Engineer: The site on this target, an L,D-TPase catalytic domain-containing protein from Actinomycetes, mixes tyrosines and aliphatic side chains with acids, arginines and exposed backbone. How does a small helical binder cover the greasy parts while satisfying the polar groups between them?

The target sequence is: MRPGDKSGQVRELQARLRQIAWFNAAPTGQYGSVTTSAVKGFQGKRGLPKTGTVDEVTWQRLLNMTTEPTHAQLYAPAPGALDAPDPRCMTGRVLCISKTSNSLRWMSDGKVLSSMDVRFGAAATPTREGTHYIYNKVRDDWSRLYNSPMPFAMYFDGGQAVHYSADFAARGYNGASHGCVNVRDRAKIAALFDAVAIGTKVVIYR

The starting binder, 73 residues long, is: DEEEFERLLRRAARRARRRLGFDRPLSPEDEEEIREQARRLLKEYRKNRDLFPFGEEEFLQKVVEQYLWHKFF

In silico complex, binder last:
């Protein structure tokens, strides 16, 4: 597959790249510049030549990291449509976290200062909804459960924190946390960590 | 003072253990680590007291819950 192609296989390519967050638009079946950039990004991360074309090696690597797309995934709308913030997010400085739109919005008196994608806990270890308060911040934390770094951890309830996740950056929504709120944009959460103070309100809602 | 802190931390620890269903004994090393974290974080809590809708015991409960969760869950 290459730039200019139009097919059902191009739609599958786009949907699979979206599963692992390299493609950030609606699958169209048309191999345009957004698809080319997504393929180059994927190739670079995997140590492949950054050709922007999908050869056998690139395709097999992508298949091994993704699942067969559902019809809903093949025809999904563009990502990034945000729901209305919960009323509790509209006053003061708030981490406004929606399970409906899988988003965290850093807000001040109803104004969105920053927005980022998030992933939540599995059904067995759900991220706890409600109003919480940041009570601890750890810049370079560690997960004993996953034996991995938890950069920029901002704790809001028991062992649950907002933190950067390399797994979420790599796997997208093809996975879950053990209850923490995972962020995949490292630069955004690094800035957020510097802005968030102990006592900051956190609202987690559906 | 120190004696009051210890009483408060003991109450918070009992509540944290109940909430998590954690009924194993803790090593002296774990208890000392919890105590050290609790003292440090309580200073930050006191600087920001007006932002929290709960008192020191509930704050310390969250500190103990974090330690137990990360080490044993």
């Amino acid at each position: 597959m290459r730039p200019g192609d139009k097919s059902g296989q191009v739609r599958e390519l786009q949907a699979r790249l979206r599963q692992i967050a390299w493609f950030n638009a609606a699958p169209t079946g048309q191999y345009g510049s957004v698809t080319t950039s997504a393929v180059k990004g994927f190739q670079g991360k995997r140590g492949l030549p950054k050709t922007g074309t999908v050869d056998e090696v690139t395709w097999q690597r992508l298949l091994n990291m993704t699942t067969e797309p559902t019809h809903a995934q093949l025809y999904a709308p563009a990502p990034g449509a945000l729901d209305a913030p919960d009323p509790r997010c509209m006053t003061g400085r708030v981490l406004c976290i929606s399970k409906t739109s899988n988003s965290l919005r850093w807000m001040s008196d109803g104004k969105v200062l920053s927005s980022m994608d998030v992933r939540f806990g599995a059904a067995a270890t759900p991220t706890r909804e409600g109003t919480h308060y940041i009570y601890n911040k750890v810049r370079d934390d560690w997960s004993r459960l996953y034996n991995s770094p938890m950069p920029f951890a901002m704790y809001f309830d028991g062992g649950q924190a907002v933190h950067y996740s390399a797994d979420f950056a790599a796997r997208g929504y093809n996975g879950a946390s053990h209850g923490c709120v995972n962020v995949r944009d490292r630069a955004k959460i690094a800035a957020l960590f510097d802005a968030v103070a102990i006592g900051t309100k956190v609202v987690i809602y559906r | 003072d120190e004696e009051e802190f210890e009483r408060l931390l003991r109450r918070a620890a009992r509540r944290a253990r109940r909430r998590l269903g954690f009924d194993r004994p803790l090593s002296p090393e774990d208890e000392e680590e919890i105590r050290e974290q609790a003292r440090r974080l309580l200073k930050e809590y006191r600087k920001n007291r007006d932002l929290f809708p709960f008192g020191e015991e509930e704050f310390l409960q969250k500190v103990v819950e974090q330690y137990l969760w990360h080490k044993f869950f």

Analyst: All the structures and outcomes here are model predictions, and none is a laboratory measurement. At the start, binder F52 and F59 lie against target Y135, with F52 and P53 also meeting Y133. Binder R19 and K62 form salt bridges with target D157, while Q66 and H70 in helix 3 supply hydrogen bonds. This design is our first reference, and a mutant replaces the reference only by improving on it.

Engineer: What does N48V do in the binder's helix 2?

Analyst: Predicted affinity is essentially unchanged. Valine rests against target I198 just as asparagine does, which suggests that the amide is dispensable. The reference keeps N48.

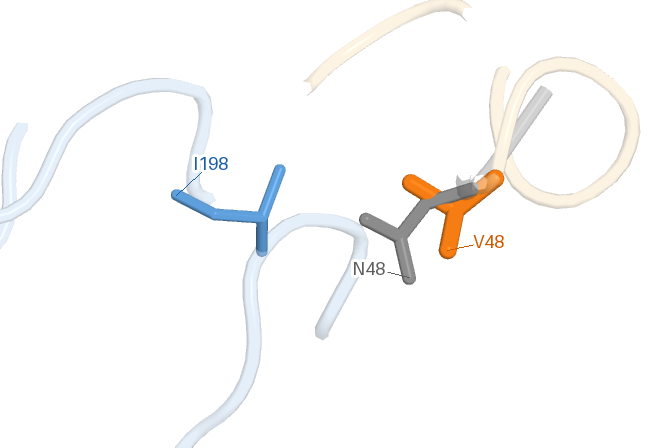
N48V beside target I198, with the old side chain in gray, the new one in orange and the target in blue. Throughout, dashed lines are the polar contacts of just the one model drawn; a bond that most other predictions lack is treated as absent in the text.

Engineer: And N48W at the same position?

Analyst: That mutant is a poorer predicted binder. The model cannot place it reliably, so there are no new contacts to read. Since asparagine and valine both fit beside target I198, the indole may simply be too bulky.

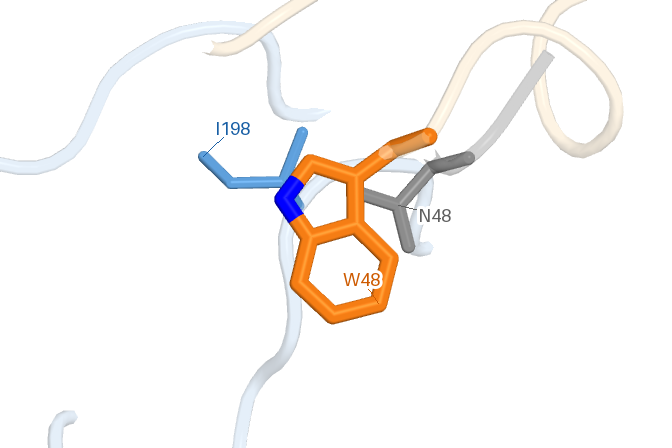
N48W with target I198.

Engineer: How does H70Y+K71E fare in helix 3?

Analyst: It scores below the reference. Binder H70 ordinarily touches target M150 and Y155 and hydrogen-bonds to Y155 and the G159 backbone, while K71 lies against target R144. Glutamate should suit that arginine electrostatically, but tyrosine may not reproduce histidine's bonds. With an uncertain pose, neither edit can be singled out.

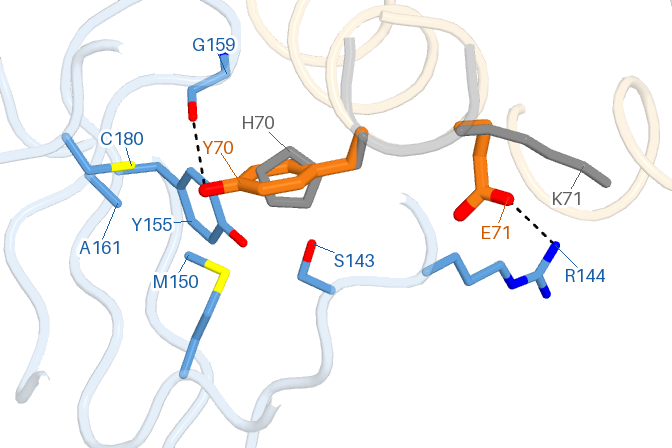
H70Y+K71E among target residues including R144, M150, Y155 and G159.

Engineer: What about F52Y+H70R, one edit in the binder's loop and one in helix 3?

Analyst: Predicted affinity decreases sharply. In the reference, F52 nestles among target Y133, Y135, I198 and G199, where an added hydroxyl might lack room or a partner. Arginine at 70 trades a compact ring for a long, charged chain. Either could be responsible, and no dependable pose emerges.

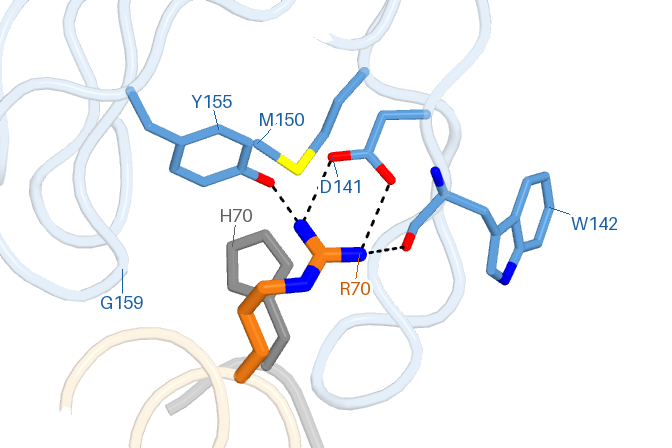
H70R with target D141, W142, M150, Y155 and G159.

Engineer: What happens with R40I in helix 2?

Analyst: It is predicted to diminish binding. R40 only grazes target N136, and isoleucine makes no lasting contact. Farther away, binder H70 loses target M150 and its bond to the G159 backbone. The binder may sit differently, though the local contacts don't explain why.

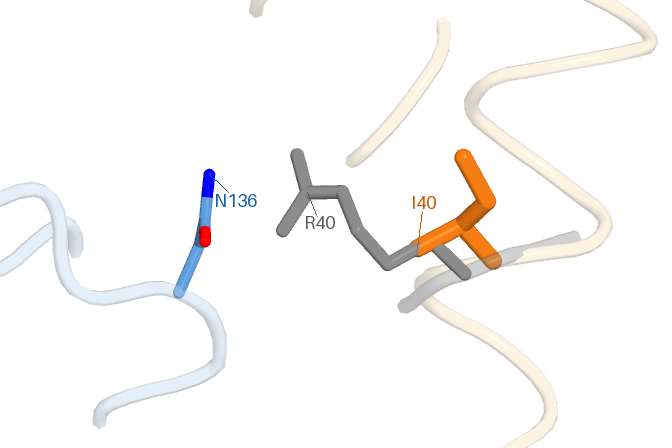
R40I near target N136.

Engineer: And R19Y+W69N, in helices 1 and 3?

Analyst: The pair makes a poorer predicted binder. Y19 gives up the salt bridge to target D157. Whereas W69 covers target G159 and H178, the small N69 just brushes G158 and G159. Binder F52 and Q66 also lose contacts with target Y135, and H70 with M150. Lost charge pairing and lost surface could both matter.

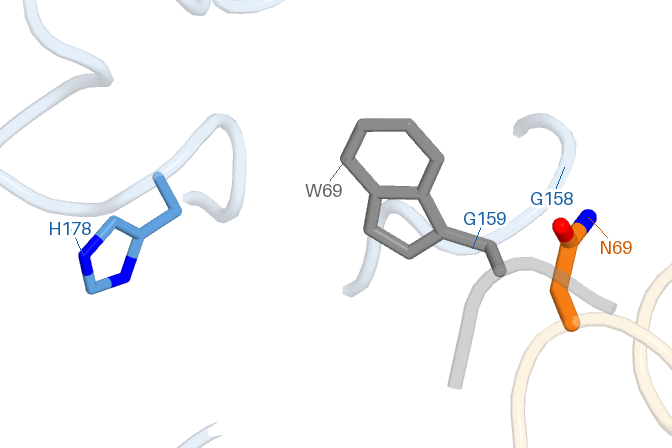
W69N with target G158, G159 and H178.

Engineer: What does P53M do to the loop?

Analyst: It scores far below the reference. Proline lies against target Y133 and restricts the binder's backbone right beside F52. Methionine is also hydrophobic but much more flexible, so the loop may lose its shape. That remains an inference, as the mutant's placement is unresolved.

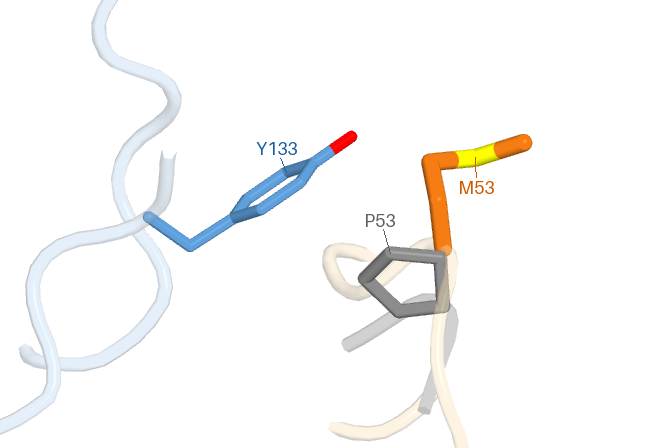
P53M beside target Y133.

Engineer: How about R19S alone?

Analyst: Predicted affinity decreases. Serine has no stable contact with the target, and the salt bridges to target D157 from both position 19 and K62 disappear. Binder N48 also leaves I198, and F52 leaves Y135. Arginine apparently earns its place despite the like charge of target R128 nearby.

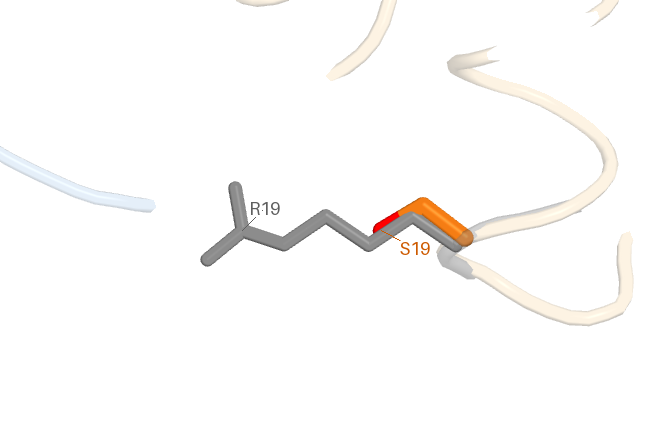
R19S, with the old binder overlaid on the new pose and no target residue near enough to draw.

Engineer: What comes of K62H in helix 3?

Analyst: This is a better predicted binder, and it becomes the reference. Histidine keeps lysine's packing and backbone hydrogen bond with target Y135. In place of the salt bridge, it lies against D157 and hydrogen-bonds to the G158 backbone. Binder V63 gains contact with Y135, although W69 loses H178. A compact polar ring seems to suit this spot, perhaps helped by R19 still pairing with the acid.

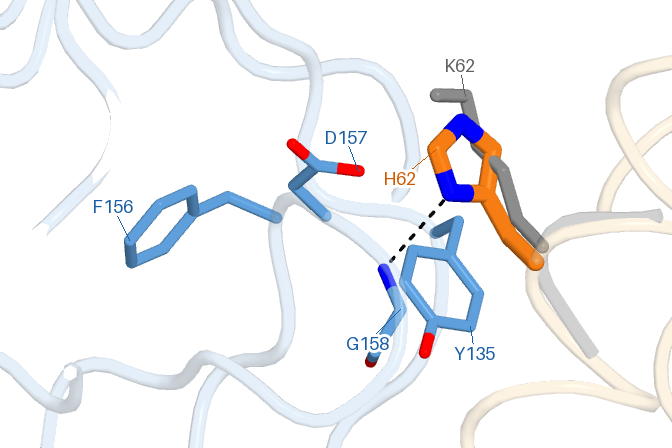
K62H with target Y135, F156, D157 and G158.

Engineer: With H62 in place, what does K71R do?

Analyst: It is predicted to diminish binding substantially. Lysine packs against target R144, whereas arginine brings its positive charge close without that packing. Binder Q66 also loses its hydrogen bond to target Y135. Repulsion is plausible, but lysine is positive too, so shape probably contributes.

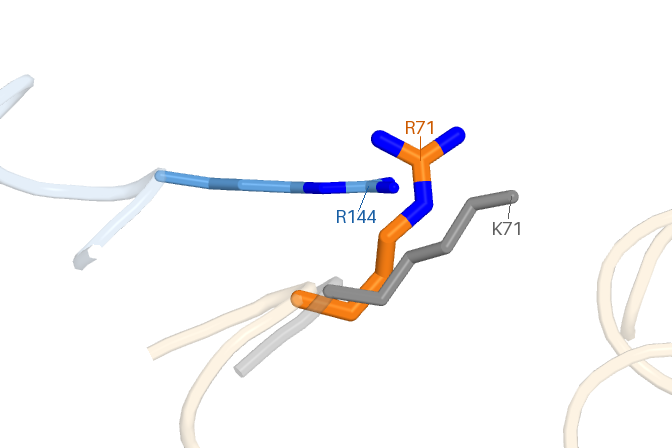
K71R next to target R144.

Engineer: What about R19V+Q66Y?

Analyst: That mutant is a much poorer predicted binder. Valine cannot replace R19's salt bridge to target D157. Q66 hydrogen-bonds to target Y135 and N136 and touches Y155, a setting that a rigid tyrosine might crowd. The model finds no convincing arrangement, and the edits' effects can't be separated.

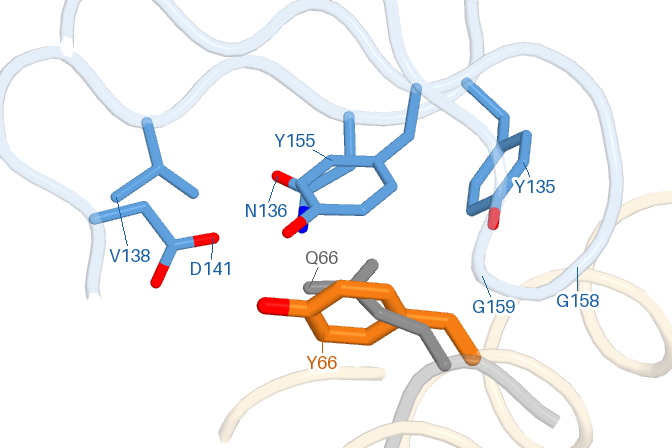
Q66Y among target residues including Y135, N136, D141 and Y155.

Engineer: And R19M+F59Y, in helices 1 and 3?

Analyst: Together they score below the reference. Y59 keeps phenylalanine's packing on target Y135 and adds a hydrogen bond to its backbone. M19, however, holds neither D157 nor R128 on the target. Given R19S, the missing arginine is the likelier cause, but F59Y's own effect is unknown.

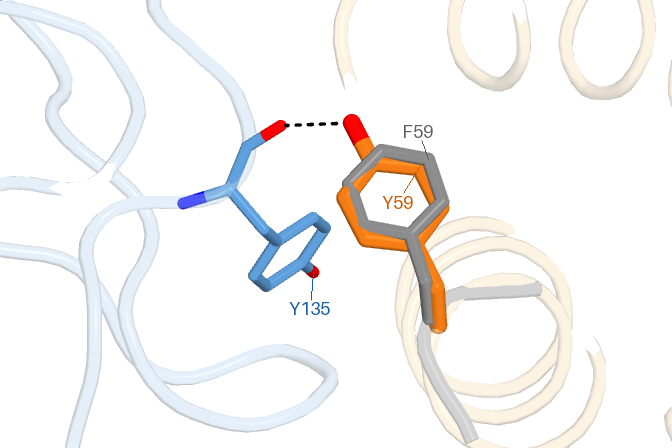
F59Y beside target Y135.

Engineer: How does H62F+E65R turn out in helix 3?

Analyst: Predicted affinity decreases steeply. Phenylalanine retains a ring but lacks the nitrogens that let histidine's side chain hydrogen-bond near target G158. Binder E65 touches G158 and sits near the like-charged D157, so arginine looks attractive on paper. With no trustworthy pose, either edit could account for the drop.

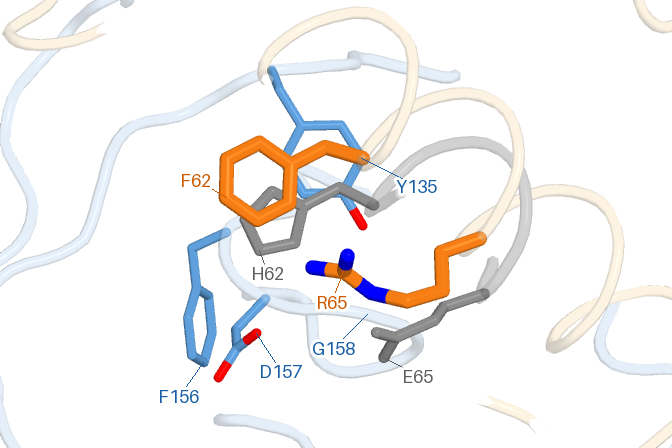
H62F+E65R with target Y135, F156, D157 and G158.

Engineer: What does Q66N do by itself?

Analyst: It scores far below the reference, and its position on the target is unclear. Asparagine has the same amide on a chain one carbon shorter. It may fall short of target Y135, N136 and Y155, all of which glutamine reaches.

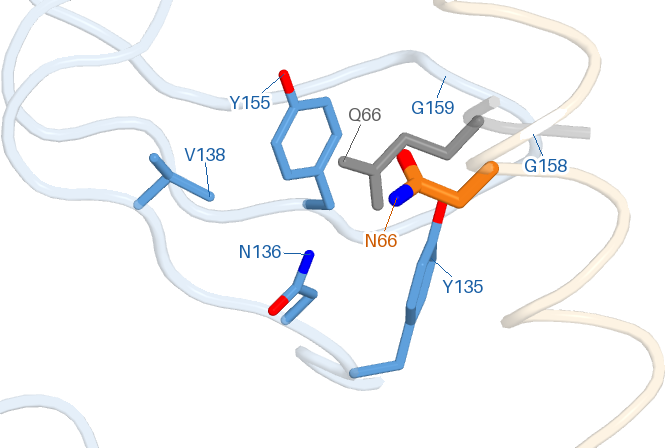
Q66N among target residues including Y135, N136 and Y155.

Engineer: And F59R+H70Q, both in helix 3?

Analyst: The pair is predicted to diminish binding greatly. Arginine puts a charge where F59 meets target Y135. Glutamine can hydrogen-bond, but lacks the ring H70 lays against target M150 and Y155. Both explanations are tentative because the complex is poorly defined.

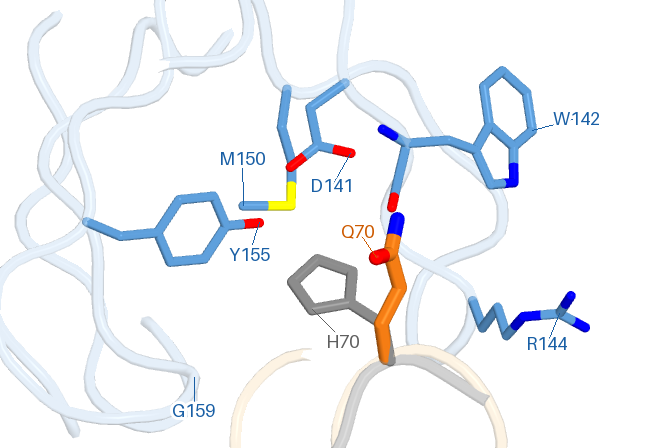
H70Q overlaid on the earlier design's pose, with target residues including M150, Y155 and G159.

Engineer: What is the result for Q66K?

Analyst: It is predicted to boost binding, so K66 joins H62 in the reference. Lysine gives up the hydrogen bonds to target Y135 and N136, but stays against Y155 and forms a salt bridge with D141. Binder H70 exchanges its hydrogen bond to Y155 for one to target S143 and a backbone-to-backbone bond with R144. Alongside Q66N, this suggests that reach matters more than the amide.

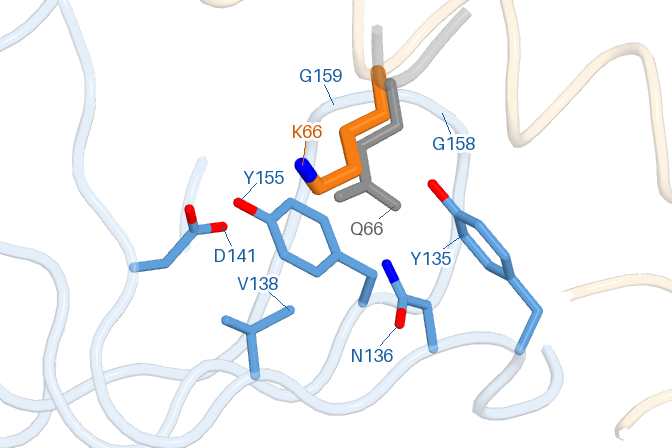
Q66K among target residues including Y135, N136, D141 and Y155.

Engineer: What does E44V+L51N do in helix 2?

Analyst: Predicted affinity increases, and both edits enter the reference. E44 has no persistent target contact, whereas V44 packs against target I198. N51 keeps leucine's contact with G199 and adds a hydrogen bond to the I198 backbone. Binder F54 also reaches target Y133. Meanwhile, K66 loses its D141 salt bridge, H70 its S143 bond and E65 its G158 contact. Engaging both the side chain and backbone of I198 may outweigh those losses, though neither edit can take the credit alone.

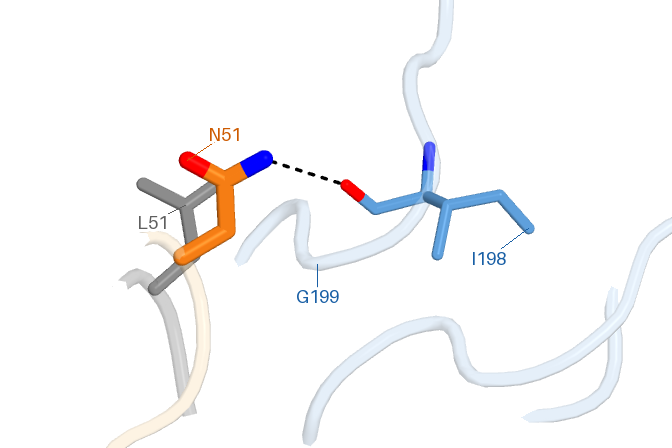
L51N with target I198 and G199.

Engineer: And F52L+F59V, in the loop and helix 3?

Analyst: This mutant is a poorer predicted binder. F52 spans target Y133, I134, Y135, I198 and G199, but leucine retains only I198. V59 no longer holds Y135, and V44 and N51 lose their contacts too. Binder L41 and F54 now meet Y135, and E65 pairs with target R128, without making up the difference. The smaller side chains probably cannot fill the space the rings occupy.

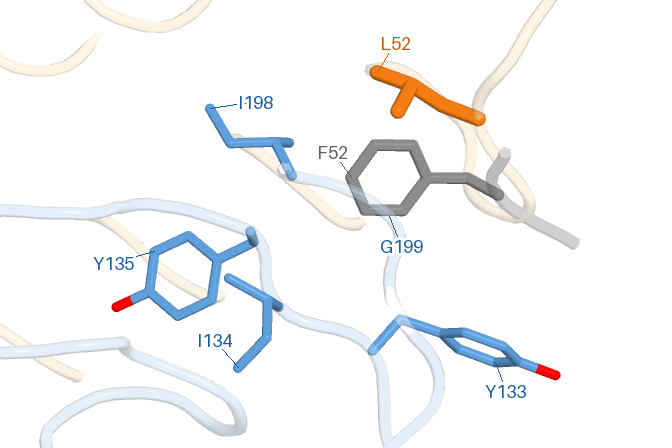
F52L with target Y133, I134, Y135, I198 and G199.

Engineer: Which design comes out best overall?

Analyst: The one carrying E44V+L51N+K62H+Q66K. It is a far better predicted binder than the start, and its interface is modelled with confidence.

Its sequence is: DEEEFERLLRRAARRARRRLGFDRPLSPEDEEEIREQARRLLKVYRKNRDNFPFGEEEFLQHVVEKYLWHKFF

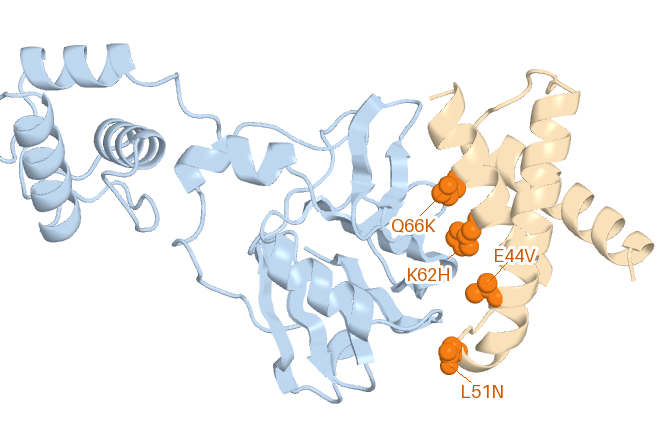
The final complex, with the target in pale blue, the binder in pale orange and the side chains that differ from the start as orange spheres.

Engineer: So what does this target want from a binder?

Analyst: The predictions favor aromatic cover for target Y133 and Y135, supplied by binder F52, F54 and F59, with proline at 53. Around target I198, they favor modest side chains: valine at 44 together with asparagine at 51 to bind the backbone, and asparagine or valine at 48.

Near target D157 and G158, they favor arginine at 19 and histidine at 62. Position 66 appears to need a long, flexible side chain against target Y155, with lysine preferred even though its salt bridge doesn't persist. W69 and H70 cover the area around target G159 and look worth keeping, although they are only ever changed alongside other edits.

The predictions argue against tryptophan at 48, methionine at 53, asparagine at 66, arginine at 71, isoleucine at 40, removing R19, or shrinking F52 and F59 together. Even edits that preserve charge or functional group can lower predicted affinity here, so length and shape need to match the site as well.